# Nanobody replacements at the surface of a Holliday junction resolvase

The target is a bacterial Holliday junction resolvase.

Target sequence: MNAKRKGTRNEHRSRRLLETAGYCVTRAAGSLGAWDLIGVSATDFVLVQCKSNRAPAPAERETLAAFPCPANCKRLVHVWHDRQRWPEVREL

Starting nanobody: QVQLQESGGGLVQAGGSLRLSCAASGRTFRIAEMGWFRQAPGTEREFVAAIEWNGGRTYYADSVKGRFTISIDKAKNTVYLQMNSLKPEDTAVYYCAALTITSSGLGYTYWGQGTQVTVSS

Modelled complex:
């Protein structure tokens, strides 16, 4: 599976998980383009970057962790590894 | 963090039934899925059943299909495992587990302390 198709599938899998946890989900764009997904609920929201097989490099992780967000927002990375049903979740 | 408390374990004769409960509580969490696992002495912990928090899709290990039913009461943050037609092979410590996707970890990262189920022949 090429990297583009794997990335799209893993993004869809993360979207599904966020929906099962009670978020309404959209793809991030524009000034939020460092992220792949935004999940919104009545009380909180999440910014999620989806990765395949590797966590973000230290510099990329630092940039994501520094992204401004309010107290009721979490910055998350979902790292999808081959043959795993669930992503590795990293809170930034 | 999520805290999980199991109850309902005990001693039962083969062919009998038990209902396990697991109450979830905690400061801040988003549960995607709740599950039950079990571990007999000298074996690895094995999957038993799981249910999606929203959408209600259920999953069962082959060894328990048709005998066990998982359900939730979202208002009480509680998952149940109804265990019917119990066999001595079902003897184990049963653990409740939660899959959250907003906390660091892989898969089921929050676990209860377990409740003993013993099925006598």
């Amino acid at each position: 599976m090429n990297a583009k198709r794997k990335g799209t599938r893993n993004e869809h899998r993360s979207r599904r998980l966020l929906e099962t946890a009670g978020y309404c989900v959209t793809r991030a764009a524009g000034s939020l383009g460092a992220w792949d997904l935004i999940g919104v609920s009545a009380t909180d929201f999440v910014l999620v970057q989806c990765k395949s097989n590797r966590a973000p490099a230290p510099a990329e992780r630092e940039t994501l962790a520094a992204f401004p967000c309010p107290a009721n927002c979490k910055r998350l990375v979902h790292v999808w590894h081959d043959r795993q049903r669930w992503p590795e979740v990293r809170e930034l | 963090q999520v805290q999980l408390q199991e109850s309902g374990g005990g001693l039962v004769q083969a062919g009998g039934s038990l209902r396990l409960s697991c109450a979830a509580s905690g400061r801040t969490f988003r549960i995607a899925e709740m599950g039950w696992f079990r571990q007999a002495p000298g074996t690895e912990r094995e999957f038993v059943a799981a249910i999606e928090w929203n959408g209600g899709r259920t999953y069962y290990a082959d060894s328990v299909k048709g005998r066990f039913t998982i359900s939730i009461d979202k208002a009480k943050n509680t998952v149940y495992l109804q265990m019917n037609s119990l066999k001595p092979e079902d003897t184990a410590v049963y653990y409740c587990a939660a899959l959250t996707i907003t906390s660091s970890g892989l898969g089921y990262t929050y676990w209860g302390q377990g409740t003993q189920v013993t099925v006598s022949s």

Every structure and every effect on binding described here is a computed prediction rather than a measurement.

## The CDR3 flank and the CDR2 turn

Is the pair of CDR3 replacements S104W and Y108V bad news for binding?

Prediction: Yes, modelled binding suffers. S104 hydrogen-bonds to the backbone of target E91, whereas tryptophan finds no lasting partner. Y108 rests against target W86, whereas valine only grazes target V89. The nanobody shifts, and its N54 and T102 lose backbone hydrogen bonds to target T20 and K74, respectively. Neither replacement can be blamed alone, and the starting design remains the running best.

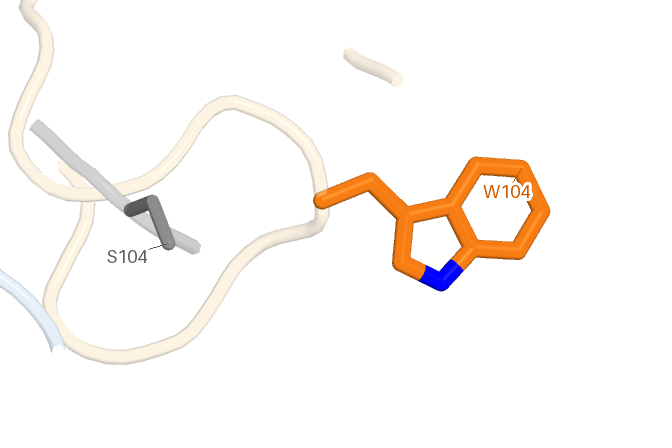
S104W, with the old binder laid onto the new pose, the old side chain gray and the new one orange; target residues, blue in close-ups, are too distant to appear here. The close-ups each come from a single predicted structure, whose polar contacts are dashed; only those that persist from model to model count as bonds in the text.

How would N54S, in CDR2, change the interaction with the target?

Prediction: It is expected to weaken it. N54 lies against target T20 and hydrogen-bonds to its backbone. Serine keeps the packing but loses the bonding, perhaps because it is shorter or alters the turn. N54 stays.

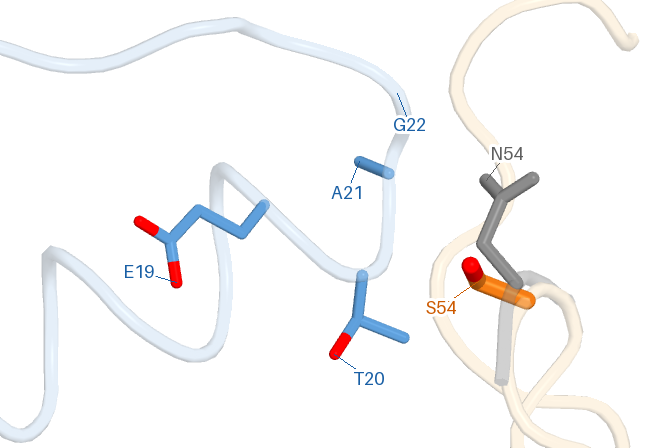
N54S beside target E19, T20, A21 and G22.

Is the Y108R candidate an improvement or a regression over the running best?

Prediction: A regression in computed binding. The side chain leaves target W86 to lie on target V89 and form a salt bridge with E91. The nanobody shifts again, gaining contacts through its R30 and A32, but its T102 loses its hold on target K74 and L76, and its N54 loses a backbone bond. The new salt bridge apparently cannot pay for this rearrangement.

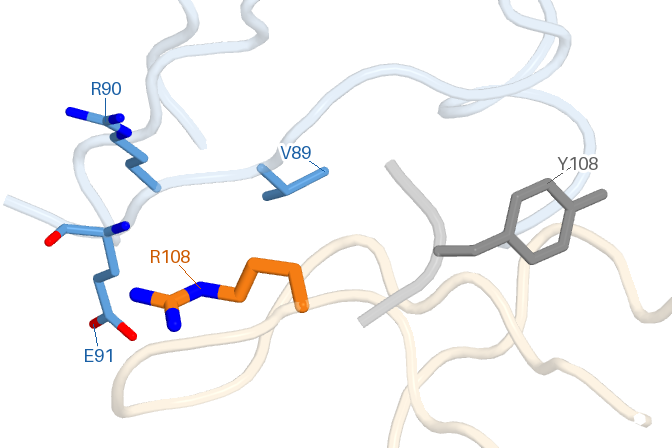
Y108R near target V89, R90 and E91, with the old binder laid onto the new pose.

## Along the target helix

Does binding suffer when CDR3 takes L99S and I101P together?

Prediction: No, predicted binding rises, and this candidate becomes the running best. Serine touches target W86 as leucine does. Proline, like isoleucine, sits against target L17, L18 and A21 and keeps a backbone hydrogen bond to target H78. Binder L106 also gains contact with target W86. Proline might stiffen the loop in a useful shape, but the two replacements cannot be credited separately.

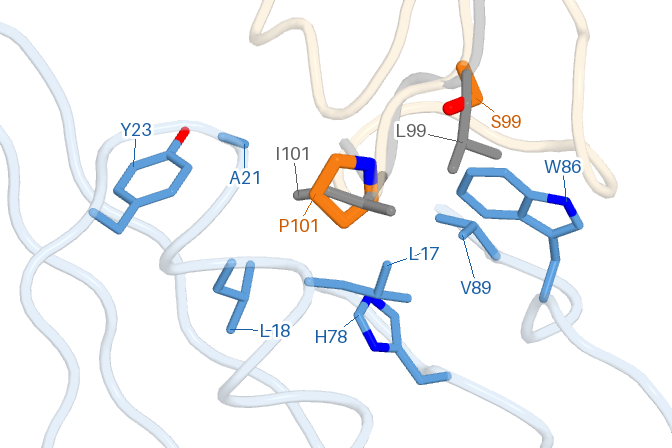
L99S and I101P among target L17, L18, A21, Y23, H78, W86 and V89.

What would G55S, in CDR2, do to the interaction?

Prediction: It would greatly weaken the modelled interaction. G55 has no stable target contact, and serine merely brushes target R16. However, binder E52 loses its packing against target T20, and binder N54 loses its backbone-to-backbone bond there. Glycine may permit a turn geometry that serine resists, since the contacts alone hardly explain so large a drop.

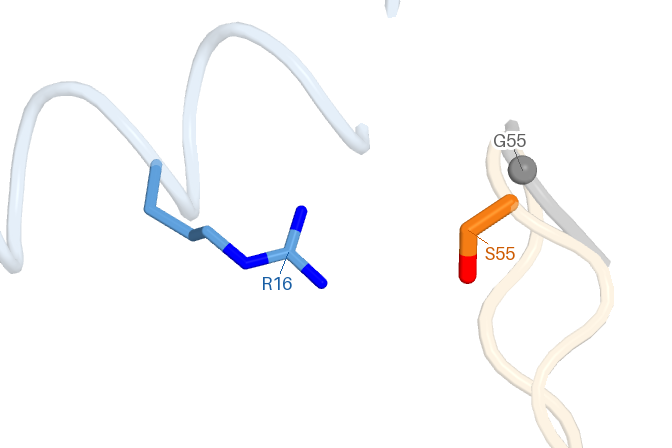
G55S next to target R16.

## Around the target strands and the W86 loop

Is a candidate with E33W in CDR1 and T102W in CDR3 a step forward or back?

Prediction: A large step back in expected binding. In the running best, E33 forms a salt bridge with target R85 and touches W86, while T102 nestles against target Y23 and L76 and bonds through its backbone to K74. With both tryptophans, the nanobody cannot be placed reliably. Lost charge pairing, excess bulk or both could be responsible.

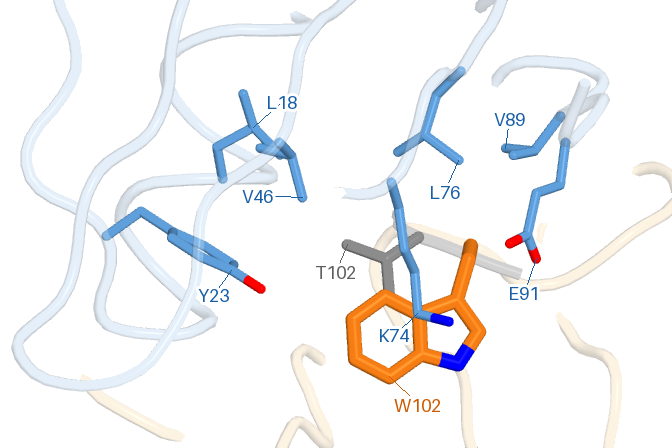
T102W with target L18, Y23, V46, K74, L76, V89 and E91.

Is S103A, in CDR3, bad news for binding?

Prediction: Yes, computed binding falls. Serine only skims target K74, V89 and E91, and alanine skims V89 alone. Binder L106 also loses contact with target W86, so the hydroxyl may help support the shape of the loop.

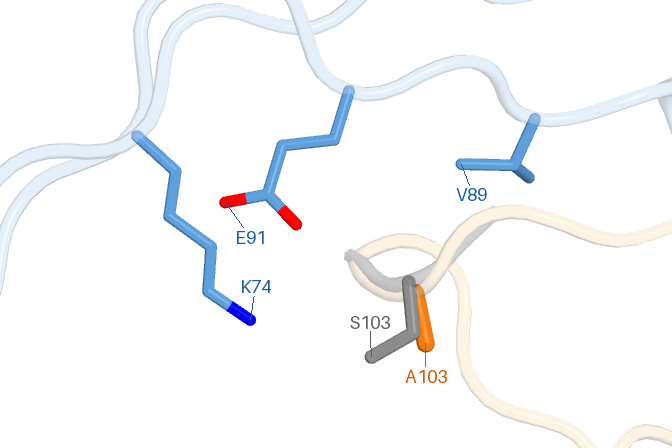
S103A near target K74, V89 and E91.

How would S104L affect the interaction?

Prediction: It is expected to weaken it severely. S104 makes hydrogen bonds with target E91 that involve both backbones, while the leucine candidate has no dependable docking arrangement. In line with the earlier candidate containing S104W, this position seems to suit a small polar residue better than a large hydrophobic one.

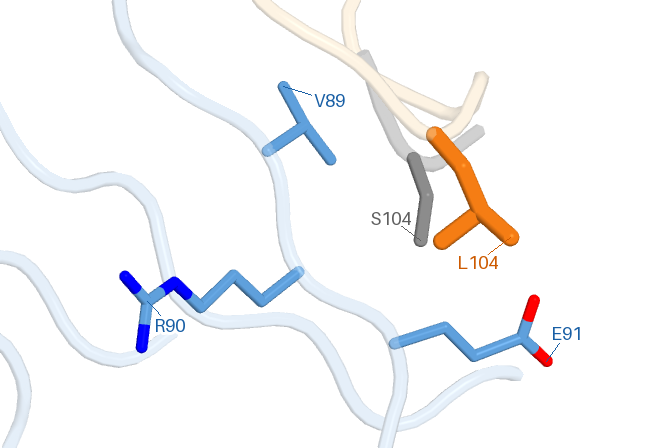
S104L beside target V89, R90 and E91.

Does Y108S improve on the running best or fall behind it?

Prediction: It improves predicted binding and is carried forward. Position 108 trades target W86 for V89. Binder A32 gains packing against target L17 and T20, and binder R30 exchanges a hydrogen bond to target T43 for one to Y23. Binder N54 loses its packing and its backbone-to-backbone bond with target T20.

The valine and arginine candidates also leave target W86, so that departure alone cannot explain the gain. Unlike them, this candidate preserves the contacts of binder T102, suggesting that serine lets the nanobody settle without dislodging CDR3.

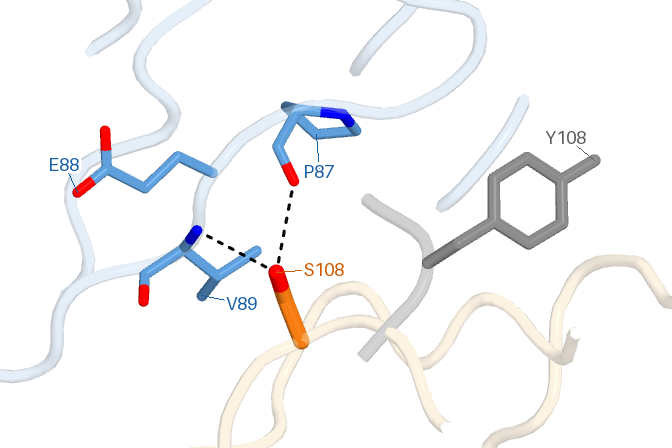
Y108S near target P87, E88 and V89, with the old binder laid onto the new pose.

## The helix face and the neighbouring hydrophobic patch

Does E52Y, in CDR2, hurt binding?

Prediction: Yes, modelled binding weakens. Both side chains lie against target T20, but only glutamate forms a salt bridge with target R16. Its negative charge may be especially useful because the binder's positive R57 also lies near that arginine.

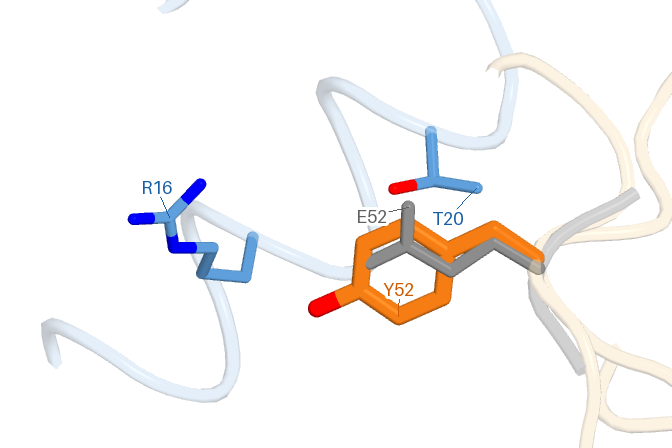
E52Y with target R16 and T20.

How would P101D, in CDR3, change the interaction?

Prediction: It would sharply reduce computed binding. Proline covers target L17, L18 and A21, while the aspartate candidate yields no trustworthy placement. Burying a carboxylate against these nonpolar side chains would strip away its water without offering a charged partner, which is the likely cost.

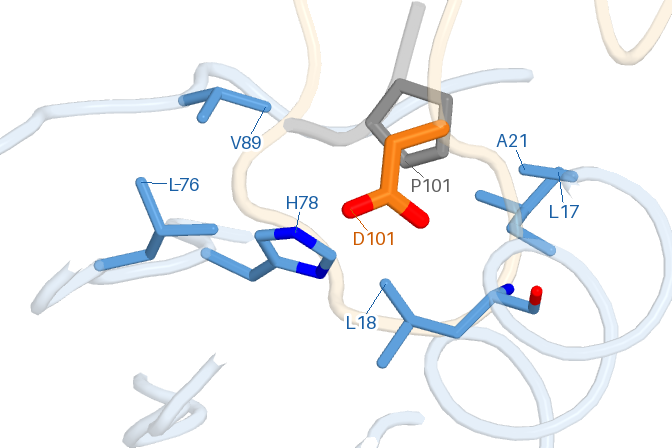
P101D, laid onto the earlier design's pose, among target L17, L18, A21, L76, H78 and V89.

Is the S99F candidate an improvement or a regression?

Prediction: An improvement in predicted binding, making it the running best. Serine reaches only target W86, whereas phenylalanine spans target L17, W86, P87 and V89. The ring appears to fill a hydrophobic space between the helix and the loop that serine leaves open.

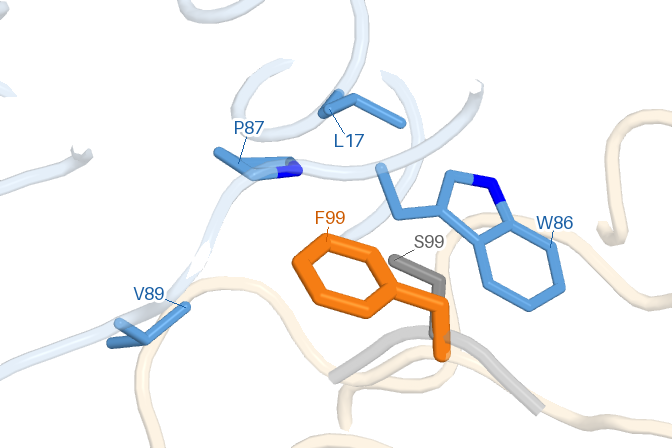
S99F among target L17, W86, P87 and V89.

Is F99V bad news for binding?

Prediction: Yes, expected binding drops, so F99 stays. Valine keeps target W86 but gives up L17, P87 and V89. Being hydrophobic seems insufficient here unless the side chain can also reach across the patch.

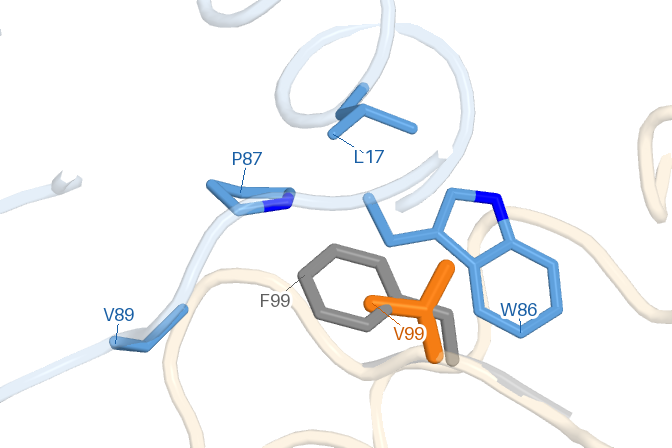
F99V with target L17, W86, P87 and V89.

What would A32Y in CDR1, together with F99Y, do to the interaction?

Prediction: The pair is expected to weaken it greatly. Binder A32 and F99 both touch target L17, and with tyrosines in their place the position of the nanobody becomes uncertain. A ring at 32 could crowd the helix, or a hydroxyl at 99 could be buried without a partner, but this candidate does not distinguish the two.

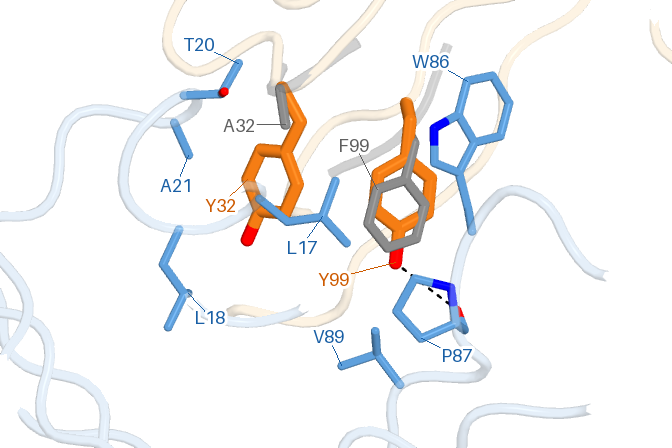
A32Y and F99Y near target L17, L18, T20, A21, W86, P87 and V89.

## The surface around target Y23

Does R30T, in CDR1, put the candidate ahead of the running best or behind it?

Prediction: Behind it, with weaker modelled binding. Arginine lies along target A21 and Y23, hydrogen-bonds to the A21 backbone and to Y23 and S41, and forms a salt bridge with target D44. Threonine manages only a glancing contact with target A21, presumably lacking both the length and the charge for this network.

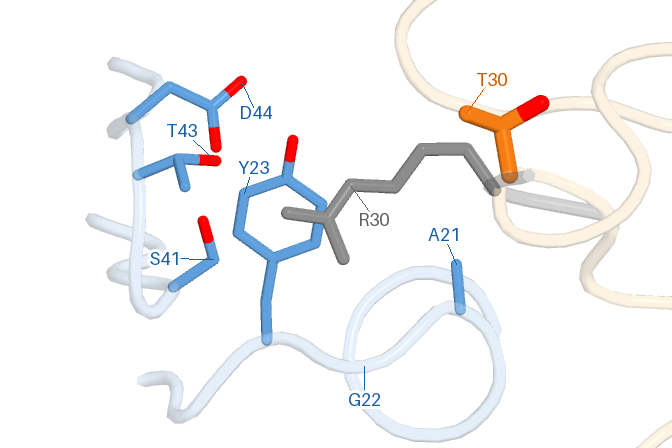
R30T beside target A21, G22, Y23, S41, T43 and D44.

Do the CDR3 replacements T102L and T109I together harm binding?

Prediction: No, predicted binding is about the same, and the running best is unchanged. Leucine at 102 keeps target Y23 but loses V46, L76 and the backbone bond to K74. Position 109 touches target W86 with either side chain. The contacts do not explain why these losses go unpenalized, and one replacement may offset the other.

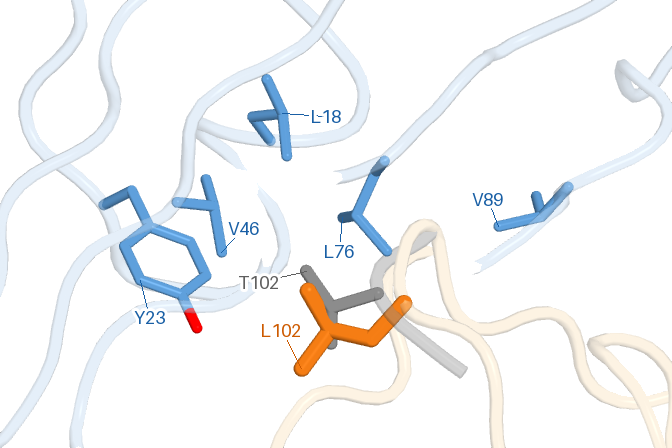
T102L among target L18, Y23, V46, L76 and V89.

## The whole interface

The best design carries L99F, I101P and Y108S relative to the start. Its predicted binding is far better than that of the starting nanobody, and its interface is modelled with confidence.

Final nanobody: QVQLQESGGGLVQAGGSLRLSCAASGRTFRIAEMGWFRQAPGTEREFVAAIEWNGGRTYYADSVKGRFTISIDKAKNTVYLQMNSLKPEDTAVYYCAAFTPTSSGLGSTYWGQGTQVTVSS

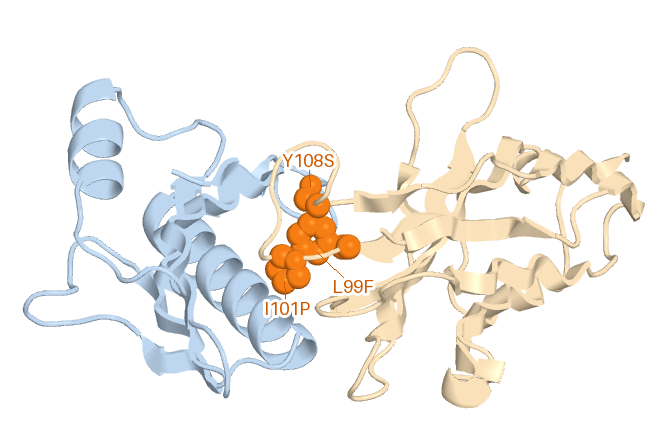
The final complex, with the target pale blue, the binder pale orange and the side chains that differ from the start as orange spheres.

The predictions favor a hydrophobic centre supplied by CDR3: phenylalanine at 99 spanning target L17, W86, P87 and V89, and a nonpolar residue such as proline at 101 against target L17, L18 and A21. Around it they favor complementary charges, with binder R30 facing target D44 and binder E52 facing target R16. Binder E33 likewise pairs with target R85, though its contribution is not isolated.

Elsewhere they favor asparagine at 54, glycine at 55 and serines at 103, 104 and 108. They argue against a negative charge at 101, a short side chain at 30 or 99, loss of the acid at 52 and hydrophobic bulk at 104. They also disfavor tryptophans introduced together at 33 and 102, and tyrosines together at 32 and 99.